User: The target is a dehydrogenase from Paenibacillus.

Target sequence: MHISLQGLRLLLVGGSGTLGGCLLEKMLQEGAIVAATYNQTPIHITENHMGIQDRLHVGHLDVTNTELLDESLQVLMDGLEWVDGLVFNAGIINDASFDEMSYAQWREVMQVNLDGAFLVSQKVSQLMKARGRGKIIHVSSYRGIVGSSQQSNYAASKAGLNALTKSMARELGSFGIAVNAICPGFMRTNLNRHHAGKYQKALEESLLSRISTPEETANFILYLLSEHVANVSGQIFQMDSRG

Starting minibinder: SIEEDMKELEEIAEEIKKAAKKNGYIAPGWYISIYRYKKNPDEYFLVLRVAIRPMTEEEKKKA

This is the structural model for those sequences.
């Protein structure tokens, strides 16, 4: 099976991280026209991105700038002309033990991971409604399913994102809009590949005795965006084998 | 390199936003489009687009 995105117009919010960079590269390789955004860390543009004519727009987006967010999104969407798919991959952590977590640390994570997803999805869904079709994918986390010590803010934000996904799917389905969430598991990066203890624990917790790659998570997201998927909505997909 | 050119345009976009504010305008967003010459894959050009509008009366009061 070939996963083609030829001619689809995609908004990728959070295009600079490990998963975001992988998504961007694959979306362009499969023929999509992409507007990709970053906030703090610029998107690293390489020759892989350069092989794709007139199909990449790069912009800055701070999802916490609520007074300008709708206009900022509209500028990006004018560059795309319309939006067939949204992938919301923006997120931050700000870890602390529950007893010592400040309200500011709590609010900061909630503002980006949950409120940002809500505000961006709300604006984008309005434009998708006008066309009678669209696909929205929220990048959540395994930690939104099981929780995580020292990450009550992050875990709560991702659990909330899962619930938001389900609610949006129920309300937007009649407008031809599918809404799903992906919960990536532990992903090995160049920075963490030498942390044998964390890697080994992830392997031991995995029912298949392996961890996921950014590539397989990205490929599943691309499949959900493709023409091959027409009747999947409201689903929370755990992308690893940890129970 | 494309990386250096992107960084330069991103900095120019931020300077345009600052200049707009000083002149009673606001820049709610920008993006960079990447275009490539088909004859020579190593040749490219970038287009920076910055949206600019006059400040509302409420925005003028906050500035």
């Amino acid at each position: 099976m070939h996963i083609s995105l030829q001619g689809l117009r995609l908004l990728l919010v959070g295009g600079s991280g490990t998963l975001g960079g992988c998504l961007l590269e694959k979306m362009l390789q499969e023929g999509a026209i992409v507007a990709a955004t970053y906030n703090q860390t610029p998107i690293h543009i390489t020759e892989n991105h350069m092989g794709i004519q007139d199909r990449l727009h790069v912009g800055h987006l701070d999802v916490t700038n609520t007074e300008l967010l709708d206009e900022s999104l509209q500028v990006l969407m004018d560059g795309l002309e319309w939006v067939d798919g949204l992938v919301f991959n923006a997120g931050i952590i700000n870890d602390a033990s529950f007893d010592e977590m400040s309200y500011a640390q709590w609010r900061e994570v909630m503002q980006v991971n949950l409120d940002g997803a809500f505000l961006v999805s709300q604006k984008v869904s309005q434009l998708m409604k006008a066309r009678g079709r669209g696909k929205i994918i929220h990048v959540s986390s395994y930690r939104g399913i099981v929780g995580s010590s020292q990450q009550s803010n992050y875990a709560a934000s991702k659990a909330g994102l899962n619930a938001l996904t389900k609610s949006m799917a129920r309300e937007l389905g009649s407008f031809g809009i599918a809404v799903n969430a992906i919960c990536p598991g532990f992903m090995r990066t160049n920075l963490n590949r030498h942390h044998a203890g964390k890697y080994q624990k992830a392997l031991e917790e995995s029912l298949l005795s392996r961890i996921s790659t950014p590539e397989e998570t990205a490929n599943f997201i691309l499949y959900l965006l493709s023409e091959h998927v027409a009747n999947v909505s409201g689903q929370i997909f755990q992308m690893d084998s940890r129970g | 390199s494309i990386e250096e050119d992107m960084k330069e345009l991103e900095e120019i976009a931020e300077e345009i936003k600052k200049a707009a504010k000083k002149n009673g305008y606001i820049a709610p967003g920008w993006y960079i489009s990447i275009y490539r010459y088909k004859k020579n894959p190593d040749e490219y050009f970038l287009v920076l687009r910055v949206a600019i509008r006059p400040m509302t009366e409420e925005e003028k009061k906050k500035a």

All structures and effects on binding here are computed estimates that have not been tested experimentally.

In the first trial, will Glu3Asp/Met6Pro/Glu10Asp let the binder engage the target more strongly?

Model: No, it is predicted to bind far less strongly. All three edits lie in the binder's first helix. Asp10 keeps the hydrogen bond to target Tyr38, but the shorter Asp3 loses its hold on target His44. Met6 packs against target Ile45 and Val58, whereas Pro6 only grazes Ile43. Proline may also distort the helix, though the edits cannot be judged separately. The starting design remains the parent.

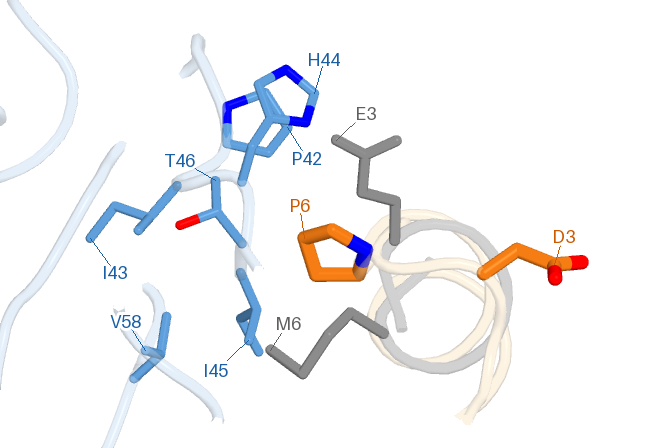
Met6Pro and Glu3Asp near target His44, Ile45 and Val58, with old side chains gray, new ones orange and target residues blue. Throughout, dashed lines are the polar contacts of just the one model drawn; only those that persist from model to model count as bonds in the text.

User: Does Ile2Glu/Ser33Asp/Pro41Ala compromise recognition of the target?

Model: Yes, predicted recognition is badly compromised. Ile2 rests against the target's hydrophobic Ile45 and Met50, while Glu2 keeps only Met50, and a charge plausibly suits that patch poorly. Asp33 preserves serine's hydrogen bond to target His57, and Ala41, in a loop, merely brushes Met50.

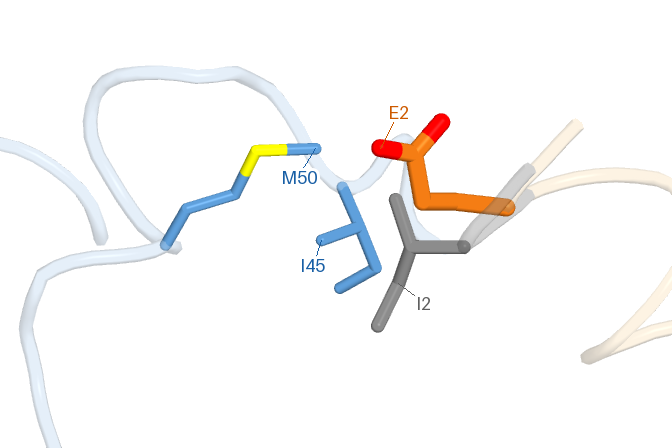
Ile2Glu beside target Ile45 and Met50.

User: Does Ile32Glu/Ile34Ala/Arg36His reduce the binder's affinity for the target?

Model: Yes, predicted affinity falls sharply. Binder positions 32 and 34 lie on a strand that pairs with target Val58 and Leu56. Those backbone hydrogen bonds survive, but Ala34 loses isoleucine's packing on target Ile45 and Leu56, and Glu32 puts a charge against the nonpolar Val58. In the following loop, His36 lacks arginine's hydrogen bond to the target's Met50 backbone. Any of these could contribute.

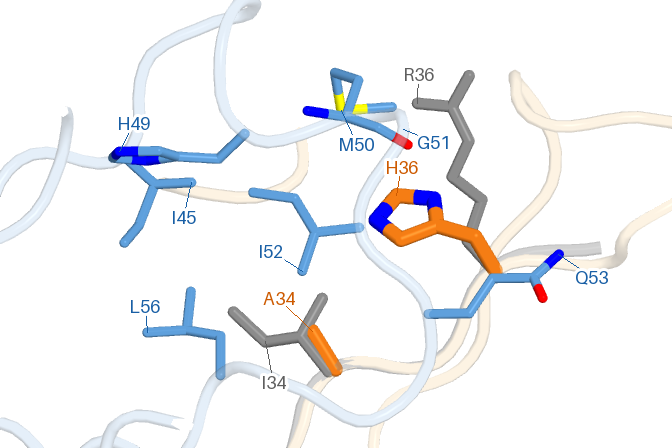
Ile34Ala and Arg36His near target Ile45, Met50, Ile52 and Leu56.

User: True or false: Met6Leu/Ile34Met/Pro41Glu would boost the binder's affinity.

Model: False; computed affinity stays level, so the parent is kept. Leu6 touches target Ile45 but not Val58. Met34 gives up side-chain packing yet bonds through its backbone to target Asp54 as well as Leu56. Position 41 has no lasting contact either way. Positions 6 and 34 seem to tolerate these hydrophobic replacements.

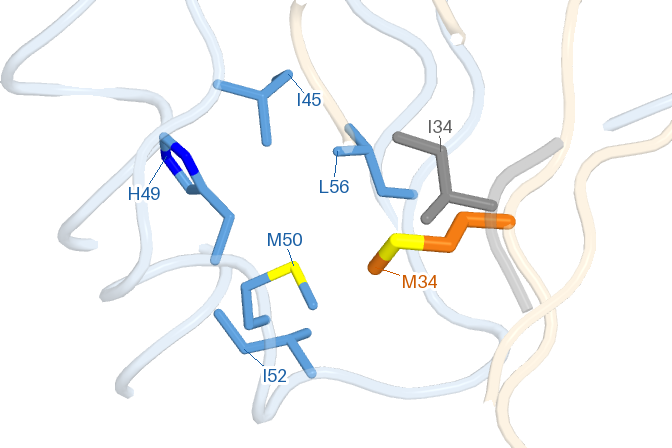
Ile34Met near target Ile45, Met50 and Leu56.

User: Is the binder worse than the parent after Glu3Leu/Tyr31Pro/Arg53Trp?

Model: Yes, it is predicted to bind far worse, and its placement is too uncertain to assign new contacts. In the parent, Glu3 hydrogen-bonds to target His44, Tyr31 lies against target His57, Val75 and Gly79, and Arg53 forms a salt bridge with target Glu71. The replacements cannot make those polar interactions, and proline may disrupt the pairing strand.

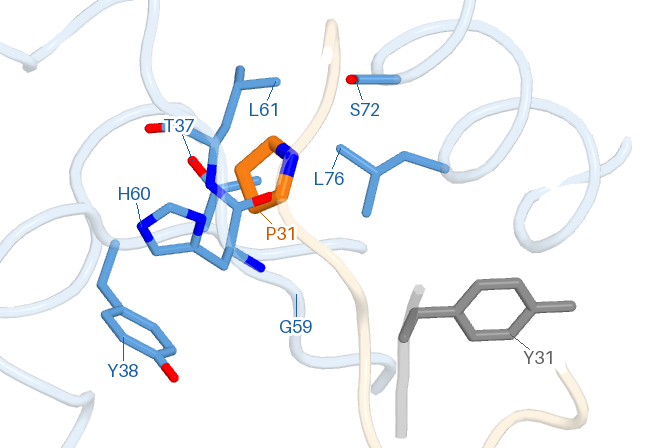
Tyr31Pro, with the variant laid onto the parent's pose, near target Gly59, His60 and Leu76.

User: Will Ile2Tyr/Glu59Leu/Lys62Asp let the binder engage the target more strongly?

Model: No, less strongly, by the prediction. Tyr2 retains the packing on target Ile45 and Met50. In the binder's second helix, Leu59 loses only a faint touch on target Leu68, but Asp62 forfeits lysine's salt bridge with target Glu67. That charge reversal is a plausible cause, though it is not isolated.

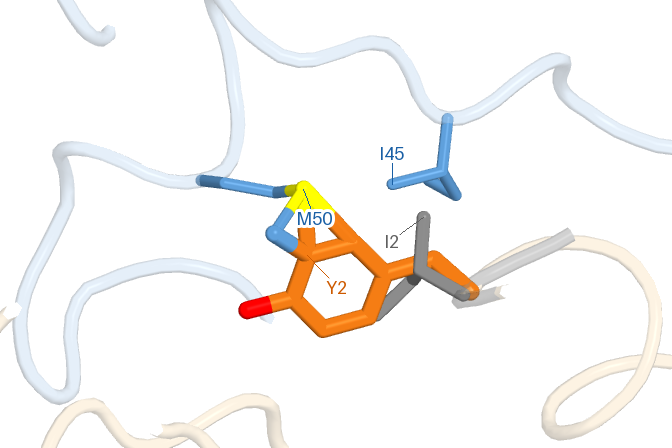
Ile2Tyr against target Ile45 and Met50.

User: Does Ile34Val compromise recognition of the target?

Model: No, modelled recognition is essentially unaffected, and the parent stays. The smaller valine no longer reaches target Ile45, and binder Ile2 and Tyr44 lose contact with target Met50. Still, Val34 keeps both its packing and its backbone bond with target Leu56, and its branched shape suits a strand.

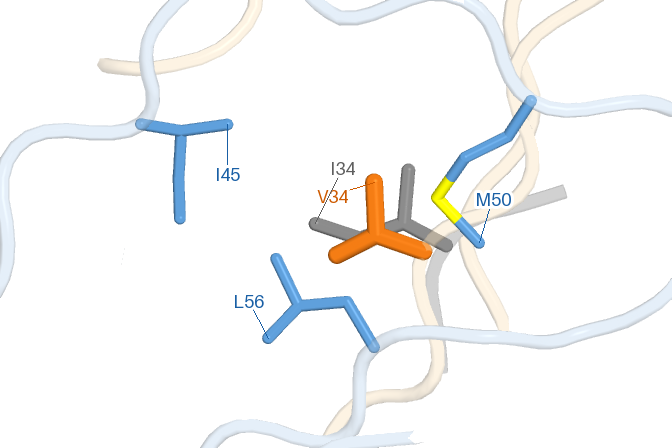
Ile34Val near target Ile45, Met50 and Leu56.

User: Does Ile26Val/Trp30Tyr/Arg36Pro reduce the binder's affinity?

Model: No, predicted affinity seems steady, so nothing is carried forward. Val26 still meets target Leu68. Trp30 covers target Tyr38, Gly59 and His60; Tyr30 packs only on His60 but adds a hydrogen bond to Tyr38. Pro36 just skims the target's loop around Met50, suggesting that arginine's bond there is dispensable.

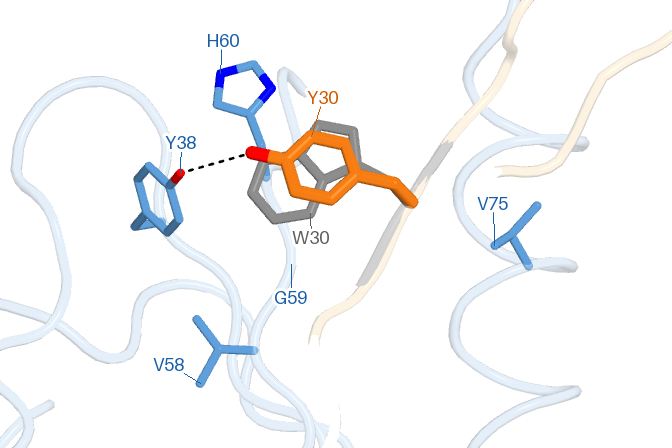
Trp30Tyr near target Tyr38, Gly59 and His60.

User: True or false: Glu3Asn would boost the binder's affinity.

Model: True, predicted affinity goes up, and this becomes the parent. Asn3 keeps the hydrogen bond and packing with target His44, and adds packing on target Ile45 and a hydrogen bond to its backbone. An amide can both donate and accept hydrogen bonds, which may explain the fit. The gain comes although binder Met6 leaves Ile45, and Ile2 and Tyr44 leave target Met50.

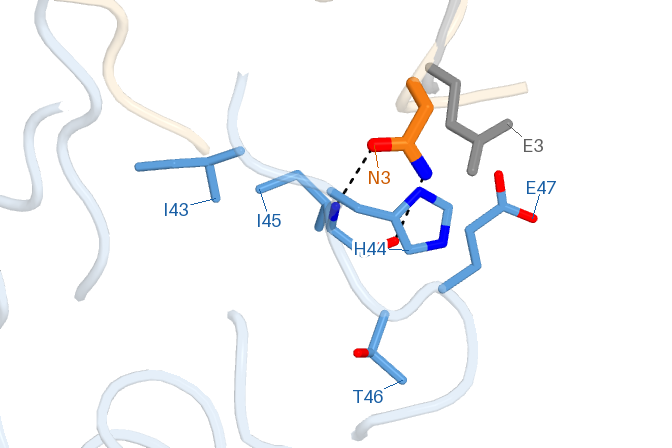
Glu3Asn beside target His44 and Ile45.

User: Is the binder worse than the parent after Lys61Ala?

Model: No, it is expected to bind about the same. Neither side chain at this second-helix position makes lasting contact with the target, so the parent keeps Lys61.

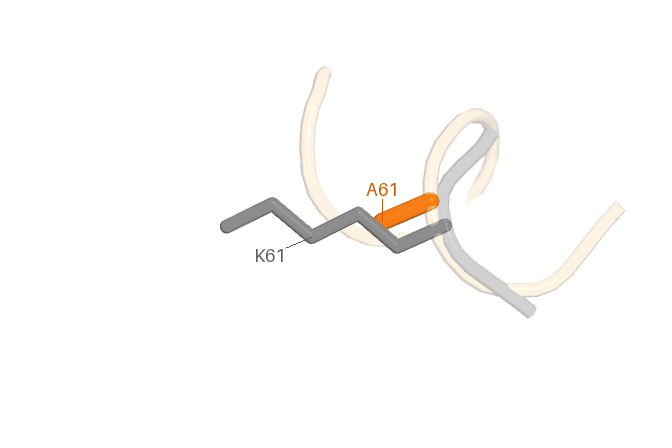
Lys61Ala, with no target residue close enough to be drawn.

User: Will Ile34Val/Arg36Ile/Asn40Asp let the binder engage the target more strongly?

Model: Yes, more strongly in the prediction, and all three edits enter the parent. Arg36 in the previous parent packs only on target Ile52. Ile36 packs on Met50 and Ile52 and forms backbone hydrogen bonds with target Gly51, Ile52 and Gln53, apparently extending the strand pairing. Binder Tyr37 also gains contact with Gln53. Val34 holds target Leu56, and Asp40 only brushes Met50. Since Ile34Val alone changes little on the starting design, Ile36 is a likely contributor, but it is not tested alone.

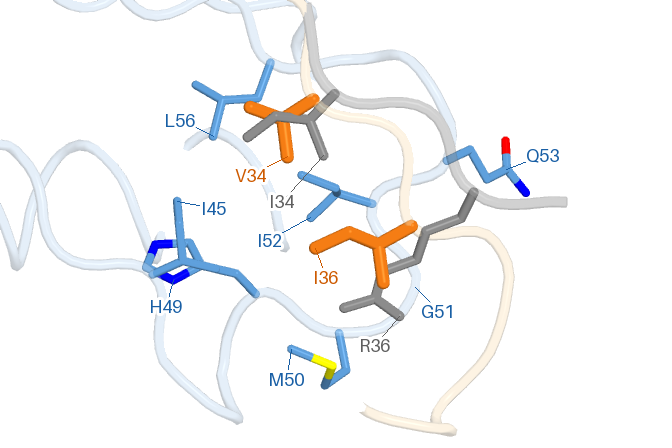
Arg36Ile and Ile34Val along target Met50, Gly51, Ile52, Gln53 and Leu56.

User: Does Glu10Arg/Ile32Val/Asp40Thr compromise recognition of the target?

Model: Yes, predicted recognition suffers. Arg10 packs on target Tyr38 and Pro42 but loses glutamate's hydrogen bond to Tyr38, which may prefer an acceptor here. Val32 keeps its backbone pairing with target Val58, while Thr40 loses the faint touch on target Met50. Binder Ile36 also drops its bond to target Gln53.

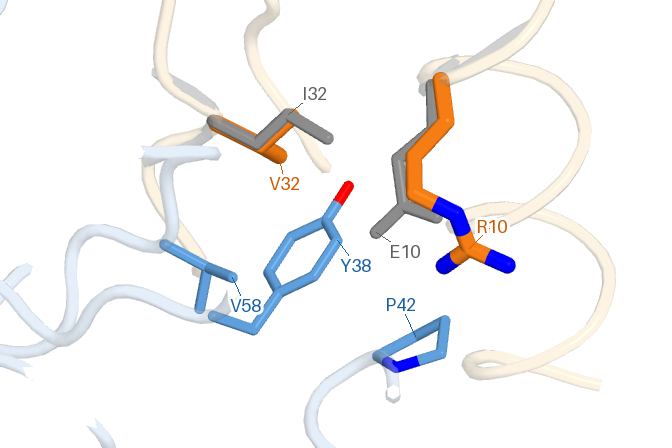
Glu10Arg and Ile32Val near target Tyr38, Pro42 and Val58.

User: Does Pro28Asn reduce the binder's affinity?

Model: Yes, computed affinity drops steeply. The local contacts do not explain this well: Asn28 keeps proline's packing on target Glu71 and backbone bond to Ser72, and adds a hydrogen bond to Glu71 and packing on Leu68. However, binder Ile26 loses Leu68 and Tyr37 loses target Gln53. Proline's rigidity may hold the loop before the strand in shape.

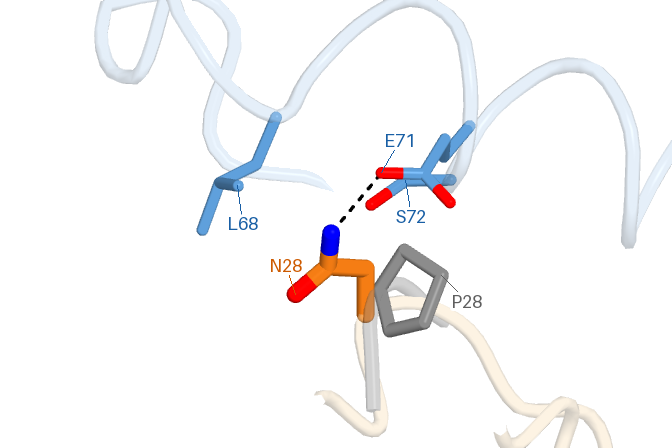
Pro28Asn beside target Leu68, Glu71 and Ser72.

User: True or false: Asn3Leu would boost the binder's affinity.

Model: False; predicted affinity goes down. Leucine is similar in size and still packs on target His44, but it cannot make asparagine's hydrogen bonds to His44 and the Ile45 backbone. Farther away, binder Ile36 loses its bond to target Ile52. This single edit suggests that position 3 depends on polar chemistry.

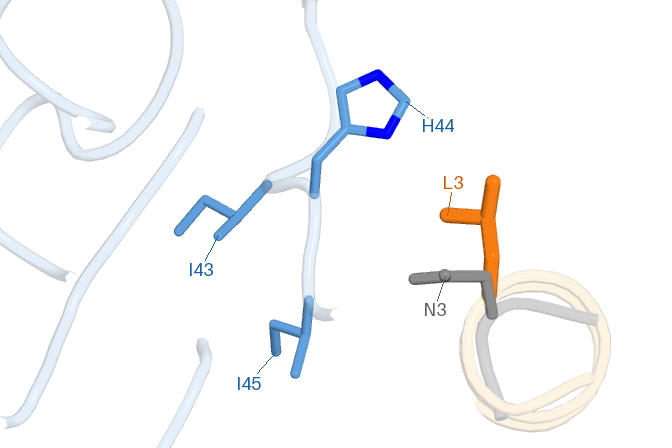
Asn3Leu near target His44 and Ile45.

User: Is the binder worse than the parent after Asn3Thr/Gly29Met/Tyr35His?

Model: Yes, it is predicted to bind worse. Thr3 keeps the bond to the target's Ile45 backbone but loses the one to His44. Gly29 scarcely meets target Val75, whereas Met29 packs on Gly59, Ser72, Val75 and Leu76. His35 adds a hydrogen bond to tyrosine's packing partner, target Asp54. Losing asparagine, or the loop glycine's backbone freedom, may outweigh those additions.

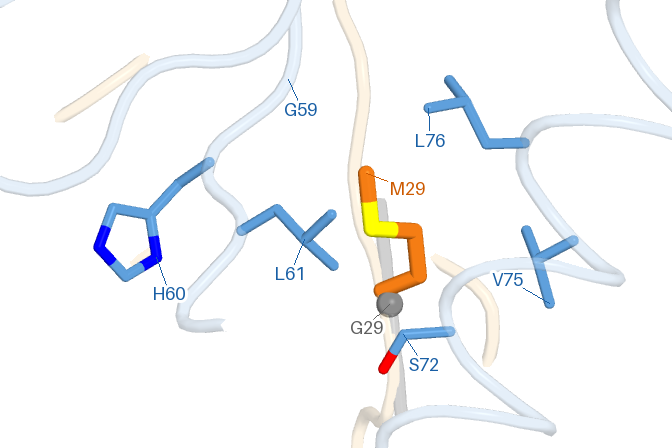
Gly29Met among target Gly59, Ser72, Val75 and Leu76.

User: Will Tyr31Leu/Lys39Arg/Lys62Ile let the binder engage the target more strongly?

Model: No, modelled binding is weaker. Leu31 keeps target His57 but trades Val75 and Gly79 for Leu76. Arg39 loses a marginal touch on target Met50, and Ile62 cannot form the salt bridge with target Glu67. Both trials that remove Lys62 fare worse, which hints that its charge matters, though each includes other edits.

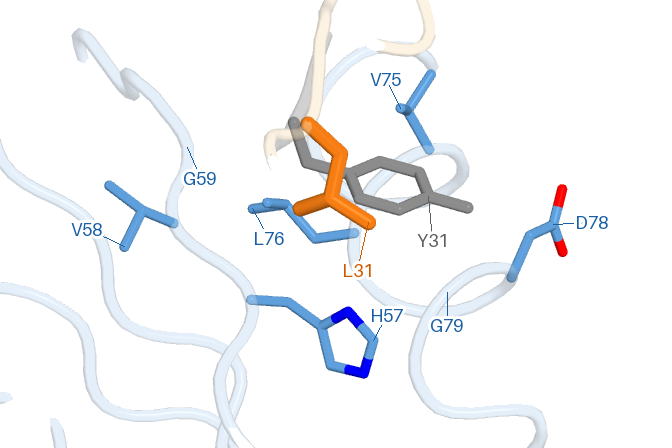
Tyr31Leu near target His57, Val75, Leu76 and Gly79.

User: Does Ile2Ala/Tyr31Phe/Glu59Leu compromise recognition of the target?

Model: Yes, severely, according to the prediction. Phe31 preserves tyrosine's packing on target His57, Val75 and Gly79, and Leu59 removes a negative charge near target Glu71, so neither shows an obvious defect. Ala2 loses the packing on target Ile45, and binder Ile36 stops packing on target Ile52. The lost hydrophobic contacts may contribute, but do not clearly account for so large a drop.

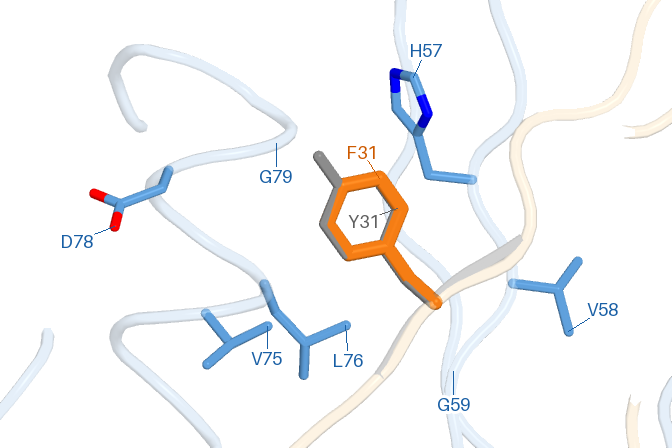
Tyr31Phe near target His57, Val75 and Gly79.

User: Which design comes out best overall?

Model: The one carrying Glu3Asn/Ile34Val/Arg36Ile/Asn40Asp. It is predicted to bind far better than the starting design, with a confidently modelled interface.

Final sequence: SINEDMKELEEIAEEIKKAAKKNGYIAPGWYISVYIYKKDPDEYFLVLRVAIRPMTEEEKKKA

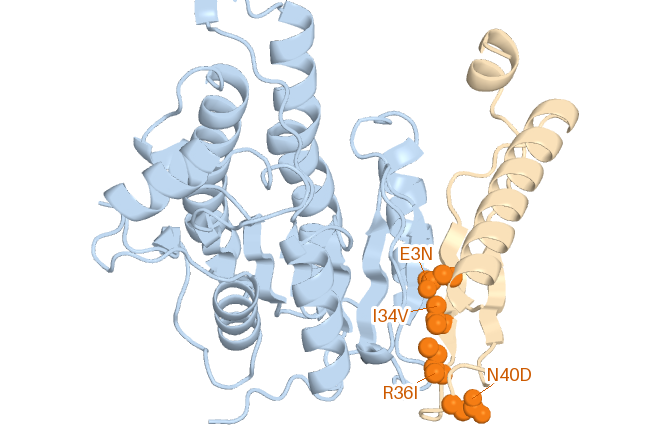
The final complex, with the target pale blue, the binder pale orange and side chains that differ from the start as orange spheres.

User: What does this target want from a binder?

Model: The predictions favor a binder strand that pairs with target Val58 and Leu56 through positions 32 and 34, and continues along Gly51 to Gln53 with isoleucine at 36. Position 34 accepts isoleucine, valine or methionine. Aromatic residues at 30 and 31 cover target His60, His57 and Val75, and the preceding loop does much better with Pro28 than with asparagine.

On the first helix, they favor Asn3, bonding to target His44 and the Ile45 backbone, with sizeable hydrophobic residues at 2 and 6 and an acceptor at 10 for target Tyr38. Positive charges at 53 and 62 complement target Glu71 and Glu67.

They argue against leucine at 3 and, less certainly because the edits come in groups, against proline at 6 or 31, alanine or glutamate at 2, 32 or 34 where tried, and removing the salt bridges. Extra contacts alone do not ensure better predicted binding.